An antibody against the scorpion toxin delta-buthitoxin-Hj1a faced a mixed chemical problem: the site placed charged side chains, which are costly to strip of water, beside aromatic rings, which favor burial. Nothing was tested experimentally; the structures and all effects on binding came from a model.

Target: EEVRDAYIAQPHNCVYHCFRDSYCNDLCIKHGAESGECKWFTSSGNACWCVKLPKSEPIKVPGKCH

Starting design: VH: QVQLVQSGGGVVQPGRSLKLSCLASGYTFSDFKHNWVKQRPGRGLEWIGRINVYTGRLHYNQDFKDRFTISRDKSKNTLYLQMNSLRPEDTAVYYCAREVNGGLADWGQGTLVTVSS VL: DIQMTQSPSTLSASVGDRVTITCKASENINTALSWYQQKPGKAPKLLIYGASNLQTGVPSRFSGSGSGTDFTLTISSLQPDDFATYYCGQAYSDIGTFGQGTKVEVK

The predicted pose of the binder on its target:
Amino acid sequence: EEVRDAYIAQPHNCVYHCFRDSYCNDLCIKHGAESGECKWFTSSGNACWCVKLPKSEPIKVPGKCH
Amino acid sequence: QVQLVQSGGGVVQPGRSLKLSCLASGYTFSDFKHNWVKQRPGRGLEWIGRINVYTGRLHYNQDFKDRFTISRDKSKNTLYLQMNSLRPEDTAVYYCAREVNGGLADWGQGTLVTVSS
Amino acid sequence: DIQMTQSPSTLSASVGDRVTITCKASENINTALSWYQQKPGKAPKLLIYGASNLQTGVPSRFSGSGSGTDFTLTISSLQPDDFATYYCGQAYSDIGTFGQGTKVEVK
């Protein structure tokens, strides 16, 4: 399956806010990624970034979180 | 209380090796990325590399990748910098730092390494 | 690698002055920019993270602004404790980088 690095999304184009790298790594692996980390996202703070996330998983795209 | 206590510096001859230590306390060491930073006397800050303590994932400034190795021991809450084939231009103060919110929020006191004959 | 260019390299100022230091990134780093203060013989101290967020314990006379490639650190009214060297740094990419530093010294 094809993969890419991205901020993994919840429903409604929302990121997973975070503080600890361990939280994001466990989350990303659960969703089939190679690894994850808590990374500075925007003025709204940090979000979970996944390395080699399967393309079947939704990711944050430009636009608002609903 | 977050604290990073450094050790392992000293005066060494060119071509030798040295291993620096950085002991973390006051937080969960494996939850954060950590960095090593070099500062030559009278000069600016130079980033060496970053380790994700939880995963072990590493990233290096290319200038250091062939001679310097970052590692950690999670059970000892300790970050390491192994420096090999030391040169006079490696004479510097070396800092460890914890990364929070994309910034280096907490710094060790620095360790002086002097490379001279 | 993302190059960070600070200006000026040296700045002479008096207590009470408004001081502005700029940092320019060679490519877009969104808001992933931090500012550091360093005094001789001491470790750097984080002042600002995420371009504009004041780190805990940092006086409110310090502020940061900018996004993309152009960033500014402002000291609204310089105090004697603020004479130091200032660095910007980015952790947007996997390879971190620092600006070359700005020394703020007594006029």

Residues are numbered sequentially along each chain, with H: and L: marking the antibody's heavy and light chains and no prefix marking the toxin. Each mutant was made from, and compared with, the working design, the best one so far.

## Mutant 1: H:V100P

The predicted effect of H:V100P, in CDR-H3, was positive. Valine had rested against Phe19; proline instead made a backbone hydrogen bond to Asn46, while H:Asn101 lost its packing with Trp40. Proline's ring may have steadied the loop. This became the working design.

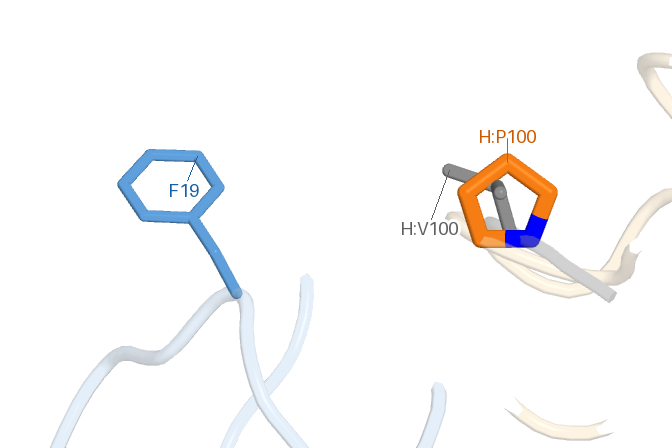
H:V100P near Phe19, with the old side chain gray, the new one orange and target residues blue. Throughout, dashed lines are the polar contacts of just the one model drawn; a bond that most other predictions lack is treated as absent in the text.

## Mutant 2: H:N52H and L:Y49I

With H:N52H and L:Y49I, computed binding went down. The CDR-H2 histidine lay against Glu37 rather than Asp21. The framework isoleucine lacked tyrosine's contact with Trp40, and although L:Ala32 now met that ring, L:Thr31 lost its hydrogen bond to it. Either swap could have been responsible.

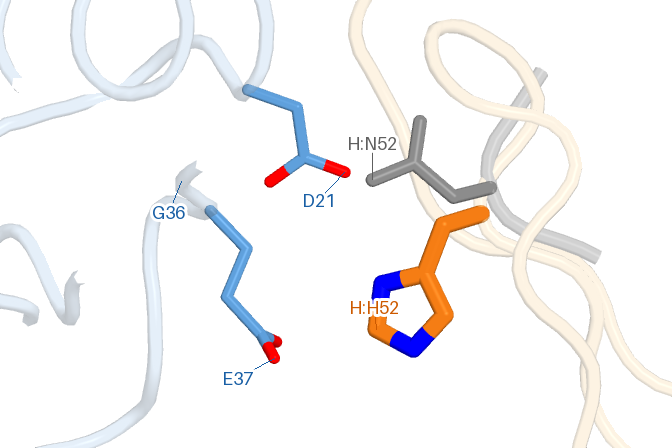
H:N52H with Asp21, Gly36 and Glu37.

## Mutant 3: H:K33I and L:Y49R

Combining H:K33I with L:Y49R made predicted affinity far lower, and the model could not place the antibody reliably. The CDR-H1 lysine had formed salt bridges with Asp21 and Glu37 and a hydrogen bond to the Cys38 backbone, all impossible for isoleucine's side chain. Losing tyrosine from beside Trp40 may also have mattered.

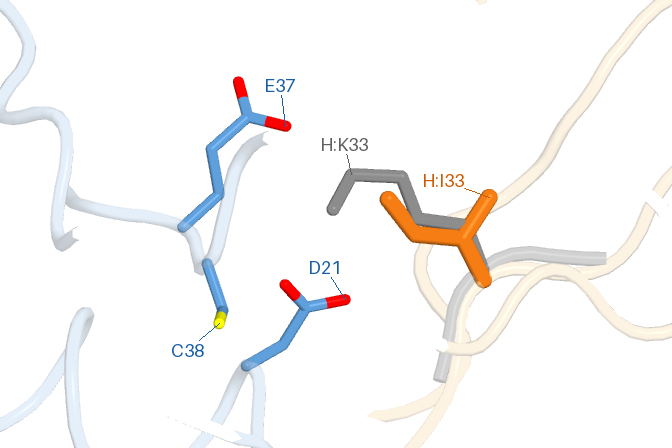
H:K33I laid onto the earlier pose, with Asp21, Glu37 and Cys38.

## Mutant 4: L:Y92D

L:Y92D left computed binding about the same. Both tyrosine and aspartate only grazed Lys39 from CDR-L3, so the new charge gained no salt bridge.

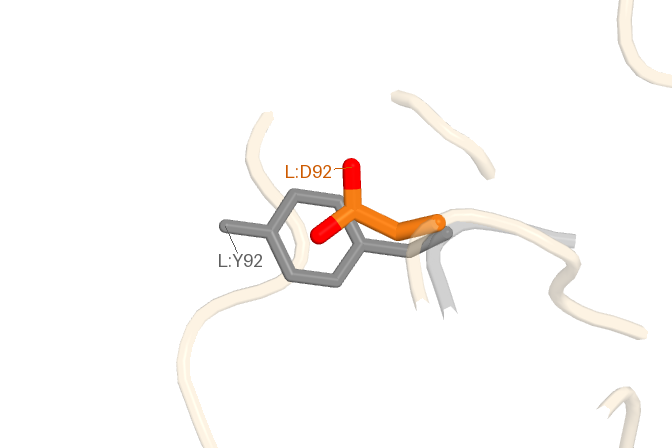
L:Y92D, with no target residue close enough to draw.

## Mutant 5: H:D31I

H:D31I was far less likely to bind, by the model, and yielded no dependable complex. This CDR-H1 aspartate had paired with Arg20 and hydrogen-bonded to Ser22, with a backbone bond to Asp21. A branched hydrocarbon presumably left the polar side chains without a partner.

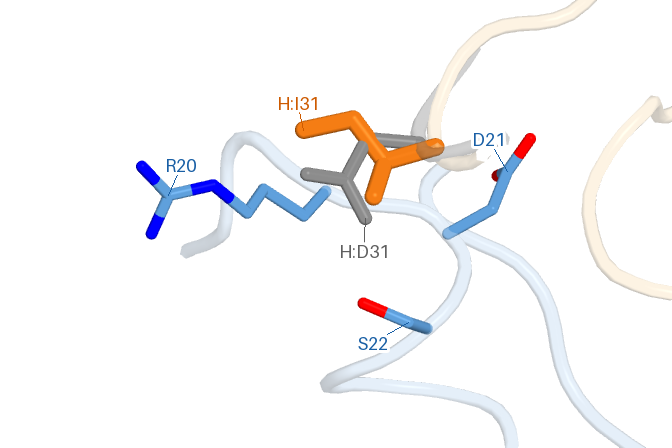
H:D31I laid onto the earlier pose, with Arg20, Asp21 and Ser22.

## Mutant 6: H:F32Y

The predicted effect of H:F32Y was negative. Phenylalanine had nestled against Phe19, whereas tyrosine only brushed Phe19 and Asp21, and neighboring H:Asp31 lost its salt bridge to Arg20. The added hydroxyl probably disturbed the fit of CDR-H1.

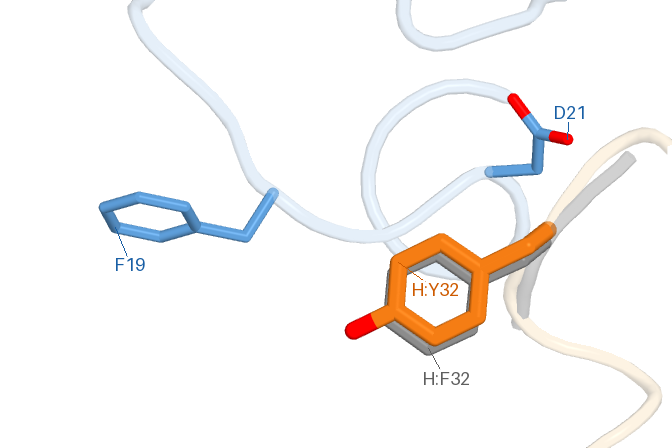
H:F32Y with Phe19 and Asp21.

## Mutant 7: H:T55S and L:T31I

Computed binding fell sharply with H:T55S and L:T31I, leaving the docking uncertain. H:Thr55 had leaned on Asn25, and serine lacked its methyl group. L:Thr31, in CDR-L1, had hydrogen-bonded to Trp40, which isoleucine's side chain could not do. The two costs could not be separated.

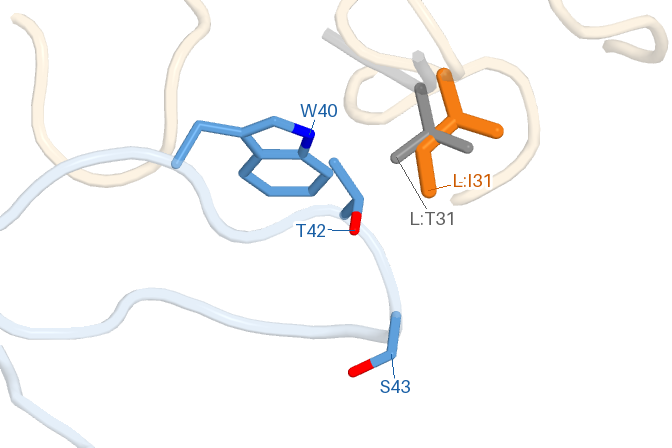
L:T31I with Trp40, Thr42 and Ser43.

## Mutant 8: L:T31D and L:A91F

Predicted affinity was higher with L:T31D and L:A91F. Aspartate kept the hydrogen bond to Trp40, touched Thr42 and bonded to the Ser43 backbone. Neither residue at L:91 held a steady target contact, but adjacent L:Tyr92 gained hydrogen bonds to Tyr7 and, through the backbone, Lys39. H:Asn101 also regained its packing with Trp40. Either swap might have helped, and both entered the working design.

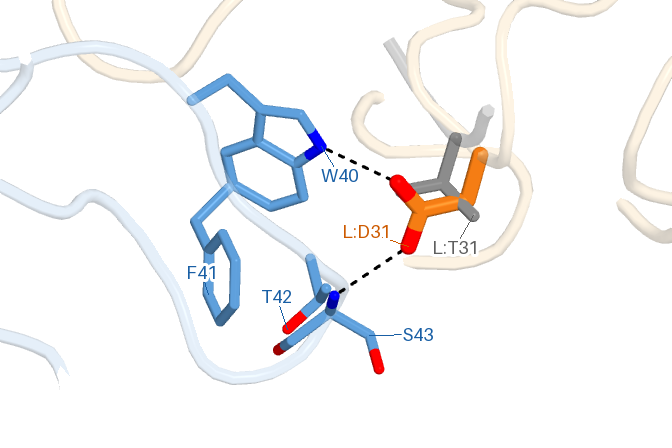
L:T31D with Trp40, Phe41, Thr42 and Ser43.

## Mutant 9: H:D31N

H:D31N lowered predicted affinity. Asparagine preserved the hydrogen bonds to Asp21 and Ser22 and still touched Arg20, but formed no salt bridge; H:Arg57 also lost a hydrogen bond to Ser35. Because the amide nearly matched aspartate in shape, the missing charge was the likeliest cause.

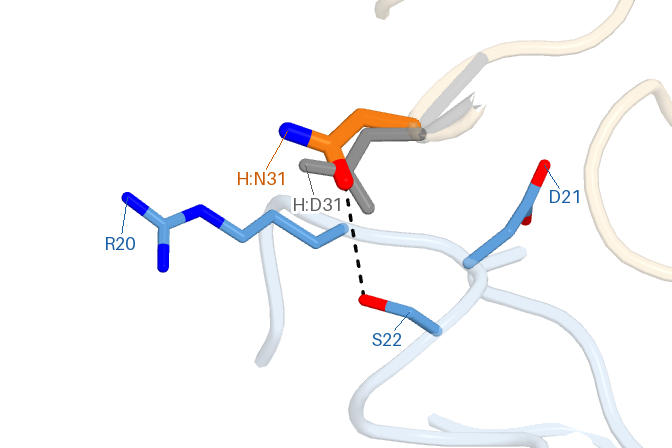
H:D31N with Arg20, Asp21 and Ser22.

## Mutant 10: H:P100T and H:N101M

A mutant carrying H:P100T and H:N101M was less likely to bind, by the model. Threonine lacked proline's backbone bond to Asn46. Methionine merely skimmed Trp40 and Asn46, where asparagine had supplied packing and a hydrogen bond, respectively. CDR-H3 apparently loosened its hold on both.

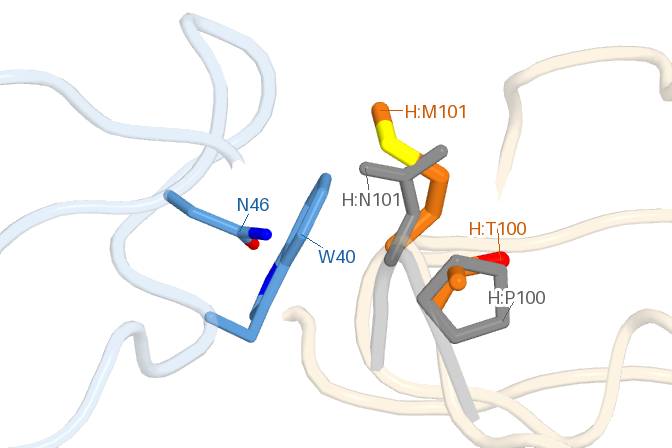
H:P100T and H:N101M with Trp40 and Asn46.

## Mutant 11: H:N52V

Computed binding went up with H:N52V. Asparagine had by now only grazed Asp21, Gly36 and Glu37; valine fitted against both acidic residues. H:Arg57 switched its salt bridge from Glu34 to Glu37, replacing that of H:Lys33, and H:Asp31 gained a bond to the Ser22 backbone. A compact nonpolar group may have filled the space better than a poorly engaged amide. The swap was carried forward.

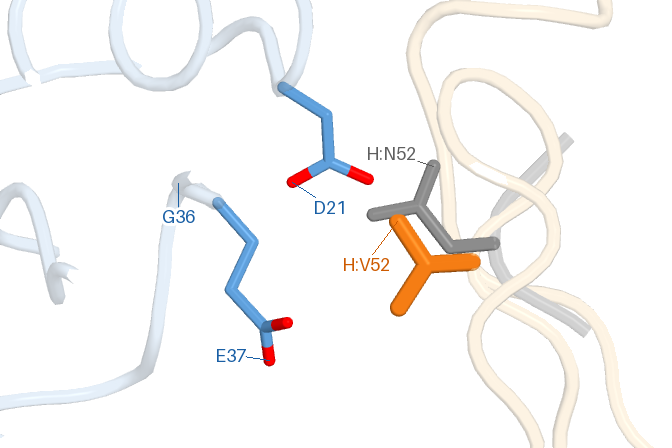
H:N52V with Asp21, Gly36 and Glu37.

## Mutant 12: L:D31N

The predicted effect of L:D31N was neutral. Asparagine retained the Trp40 hydrogen bond and Thr42 contact but lost the bond to Ser43, while L:Asn30 reached Thr42. Unlike H:Asp31, this aspartate had no salt bridge, which probably made its charge dispensable.

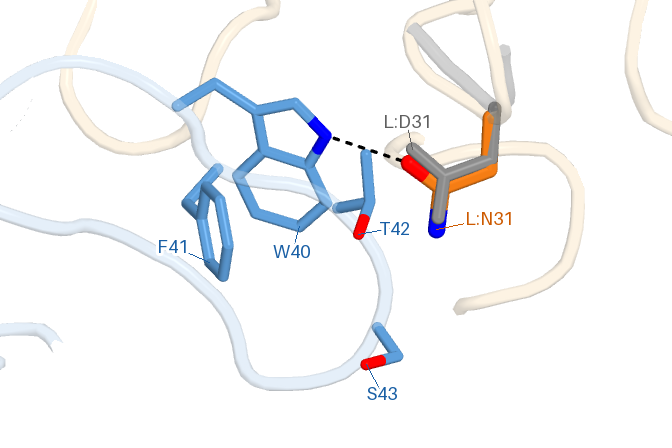
L:D31N with Trp40, Phe41, Thr42 and Ser43.

## Mutant 13: L:G50I

L:G50I made predicted affinity much lower. The CDR-L2 glycine had scarcely met Trp40, whereas isoleucine pressed against Trp40 and Ser43. However, H:Asn101 lost its hold on Trp40 and Asn46, and H:Asp31 its bond to the Ser22 backbone. The added bulk may have wedged the toxin out of position.

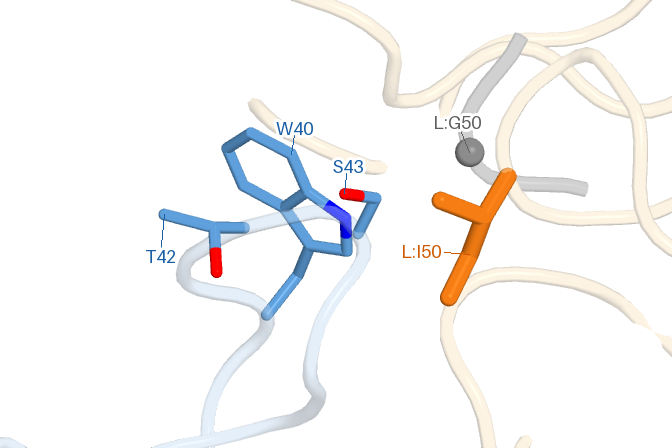
L:G50I with Trp40, Thr42 and Ser43.

## Mutant 14: H:K33I and H:P100Q

Together, H:K33I and H:P100Q had a strongly negative predicted effect. Isoleucine hardly reached Asp21 and Glu37, giving up lysine's bonds to Asp21 and Cys38. Glutamine made no lasting contact, and L:Tyr92 lost its bond to Tyr7. Sharing H:K33I with mutant 3 implicated that swap, although it was never tried alone.

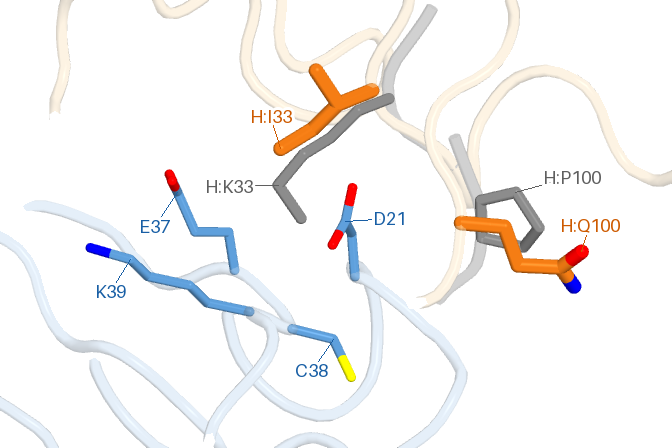
H:K33I and H:P100Q with Asp21, Glu37, Cys38 and Lys39.

## Mutant 15: L:A32G

Computed binding was essentially unchanged by L:A32G. Alanine and glycine both sat at the fringe of Trp40. L:Tyr92 lost its Tyr7 bond and Lys39 packing, suggesting that these contributed little.

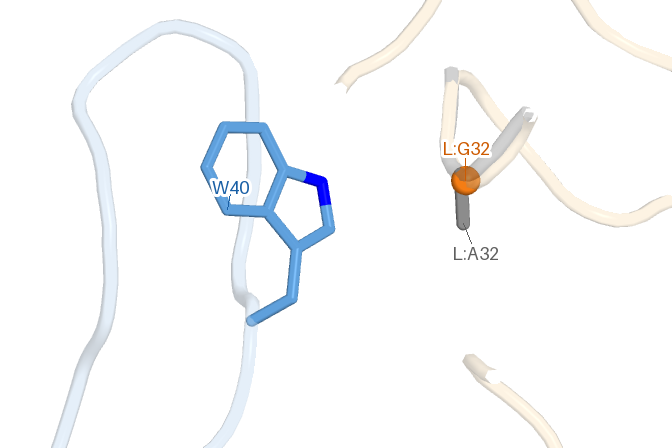
L:A32G beside Trp40.

## Mutant 16: H:T28S and H:P100A

With H:T28S and H:P100A, predicted affinity held about level. Serine, like threonine, only brushed Arg20. Alanine lacked the backbone bond to Asn46, while L:Asp31 gained packing with Trp40. Proline and its bond therefore seemed replaceable in this setting.

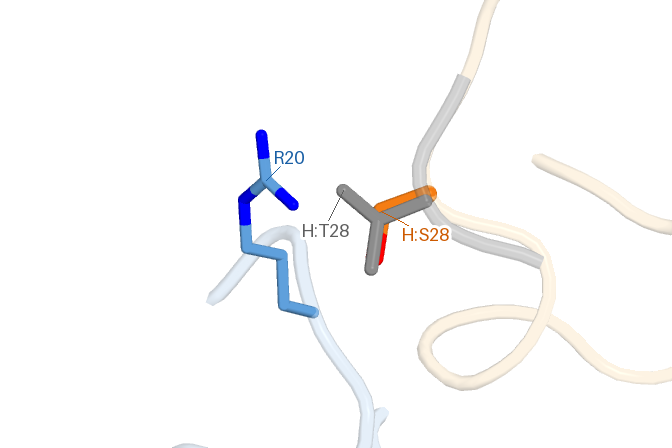
H:T28S beside Arg20.

## Mutant 17: H:F32W and H:Y54F

H:F32W with H:Y54F sent computed binding down. Tryptophan still met Phe19, and phenylalanine covered Ser22 and Asn25 as tyrosine had. H:Asp31 lost its bond to the Ser22 backbone, but the contacts otherwise explained little.

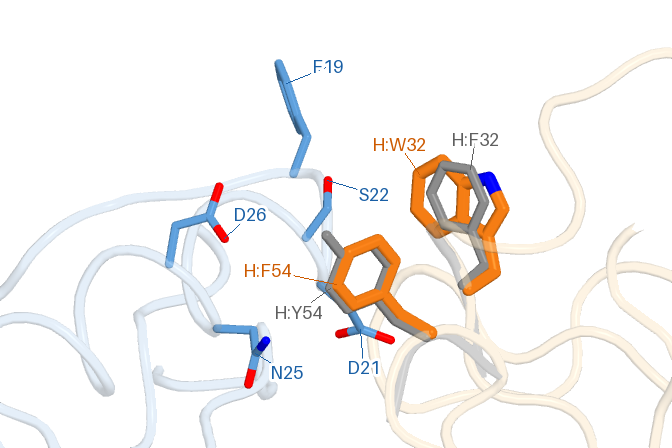
H:F32W and H:Y54F with Phe19, Asp21, Ser22, Asn25 and Asp26.

## Mutant 18: H:N101R and L:Y92K

H:N101R with L:Y92K was about equally likely to bind, by the model. Arginine stayed against Trp40 but dropped the Asn46 bond; lysine kept only the backbone bond to Lys39. H:Lys33 regained its salt bridge to Glu37, perhaps offsetting these losses.

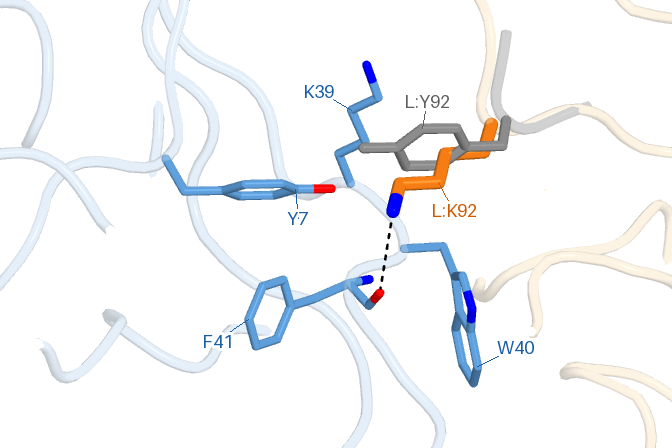
H:N101R and L:Y92K with Tyr7, Lys39, Trp40 and Phe41.

## The final design

Mutant 11 was the best overall, carrying H:N52V, H:V100P, L:T31D and L:A91F. Its interface was modelled with confidence, and its predicted affinity was far higher than that of the starting design.

Final design: VH: QVQLVQSGGGVVQPGRSLKLSCLASGYTFSDFKHNWVKQRPGRGLEWIGRIVVYTGRLHYNQDFKDRFTISRDKSKNTLYLQMNSLRPEDTAVYYCAREPNGGLADWGQGTLVTVSS VL: DIQMTQSPSTLSASVGDRVTITCKASENINDALSWYQQKPGKAPKLLIYGASNLQTGVPSRFSGSGSGTDFTLTISSLQPDDFATYYCGQFYSDIGTFGQGTKVEVK

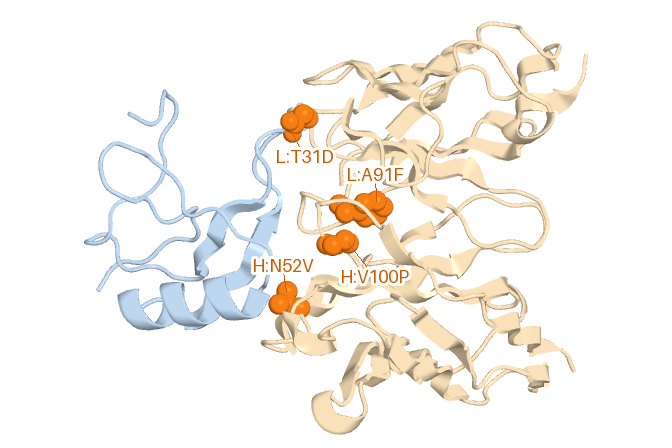
The final complex, with target pale blue, binder pale orange and changed side chains as orange spheres.

## What the target wanted

The predictions favored complementary charges in CDR-H1: aspartate at H:31 for Arg20 and, on less direct evidence, lysine at H:33 for Asp21 and the Cys38 backbone. They preferred phenylalanine at H:32 against Phe19 and compact valine at H:52. H:Tyr54 and H:Thr55 covered the helix around Asn25, and H:Arg57 paired with Glu37, although their separate contributions were untested.

Around Trp40, the model favored a small hydrogen-bonding residue at L:31, charged or not, and glycine at L:50, with L:Tyr49 and H:Asn101 lying against the ring. Proline at H:100 improved on valine, though alanine also appeared acceptable, and L:92 tolerated varied chemistry. The changes to avoid, by these predictions, were replacing the CDR-H1 charges with hydrocarbon, enlarging the ring at H:32 and crowding Trp40 from L:50.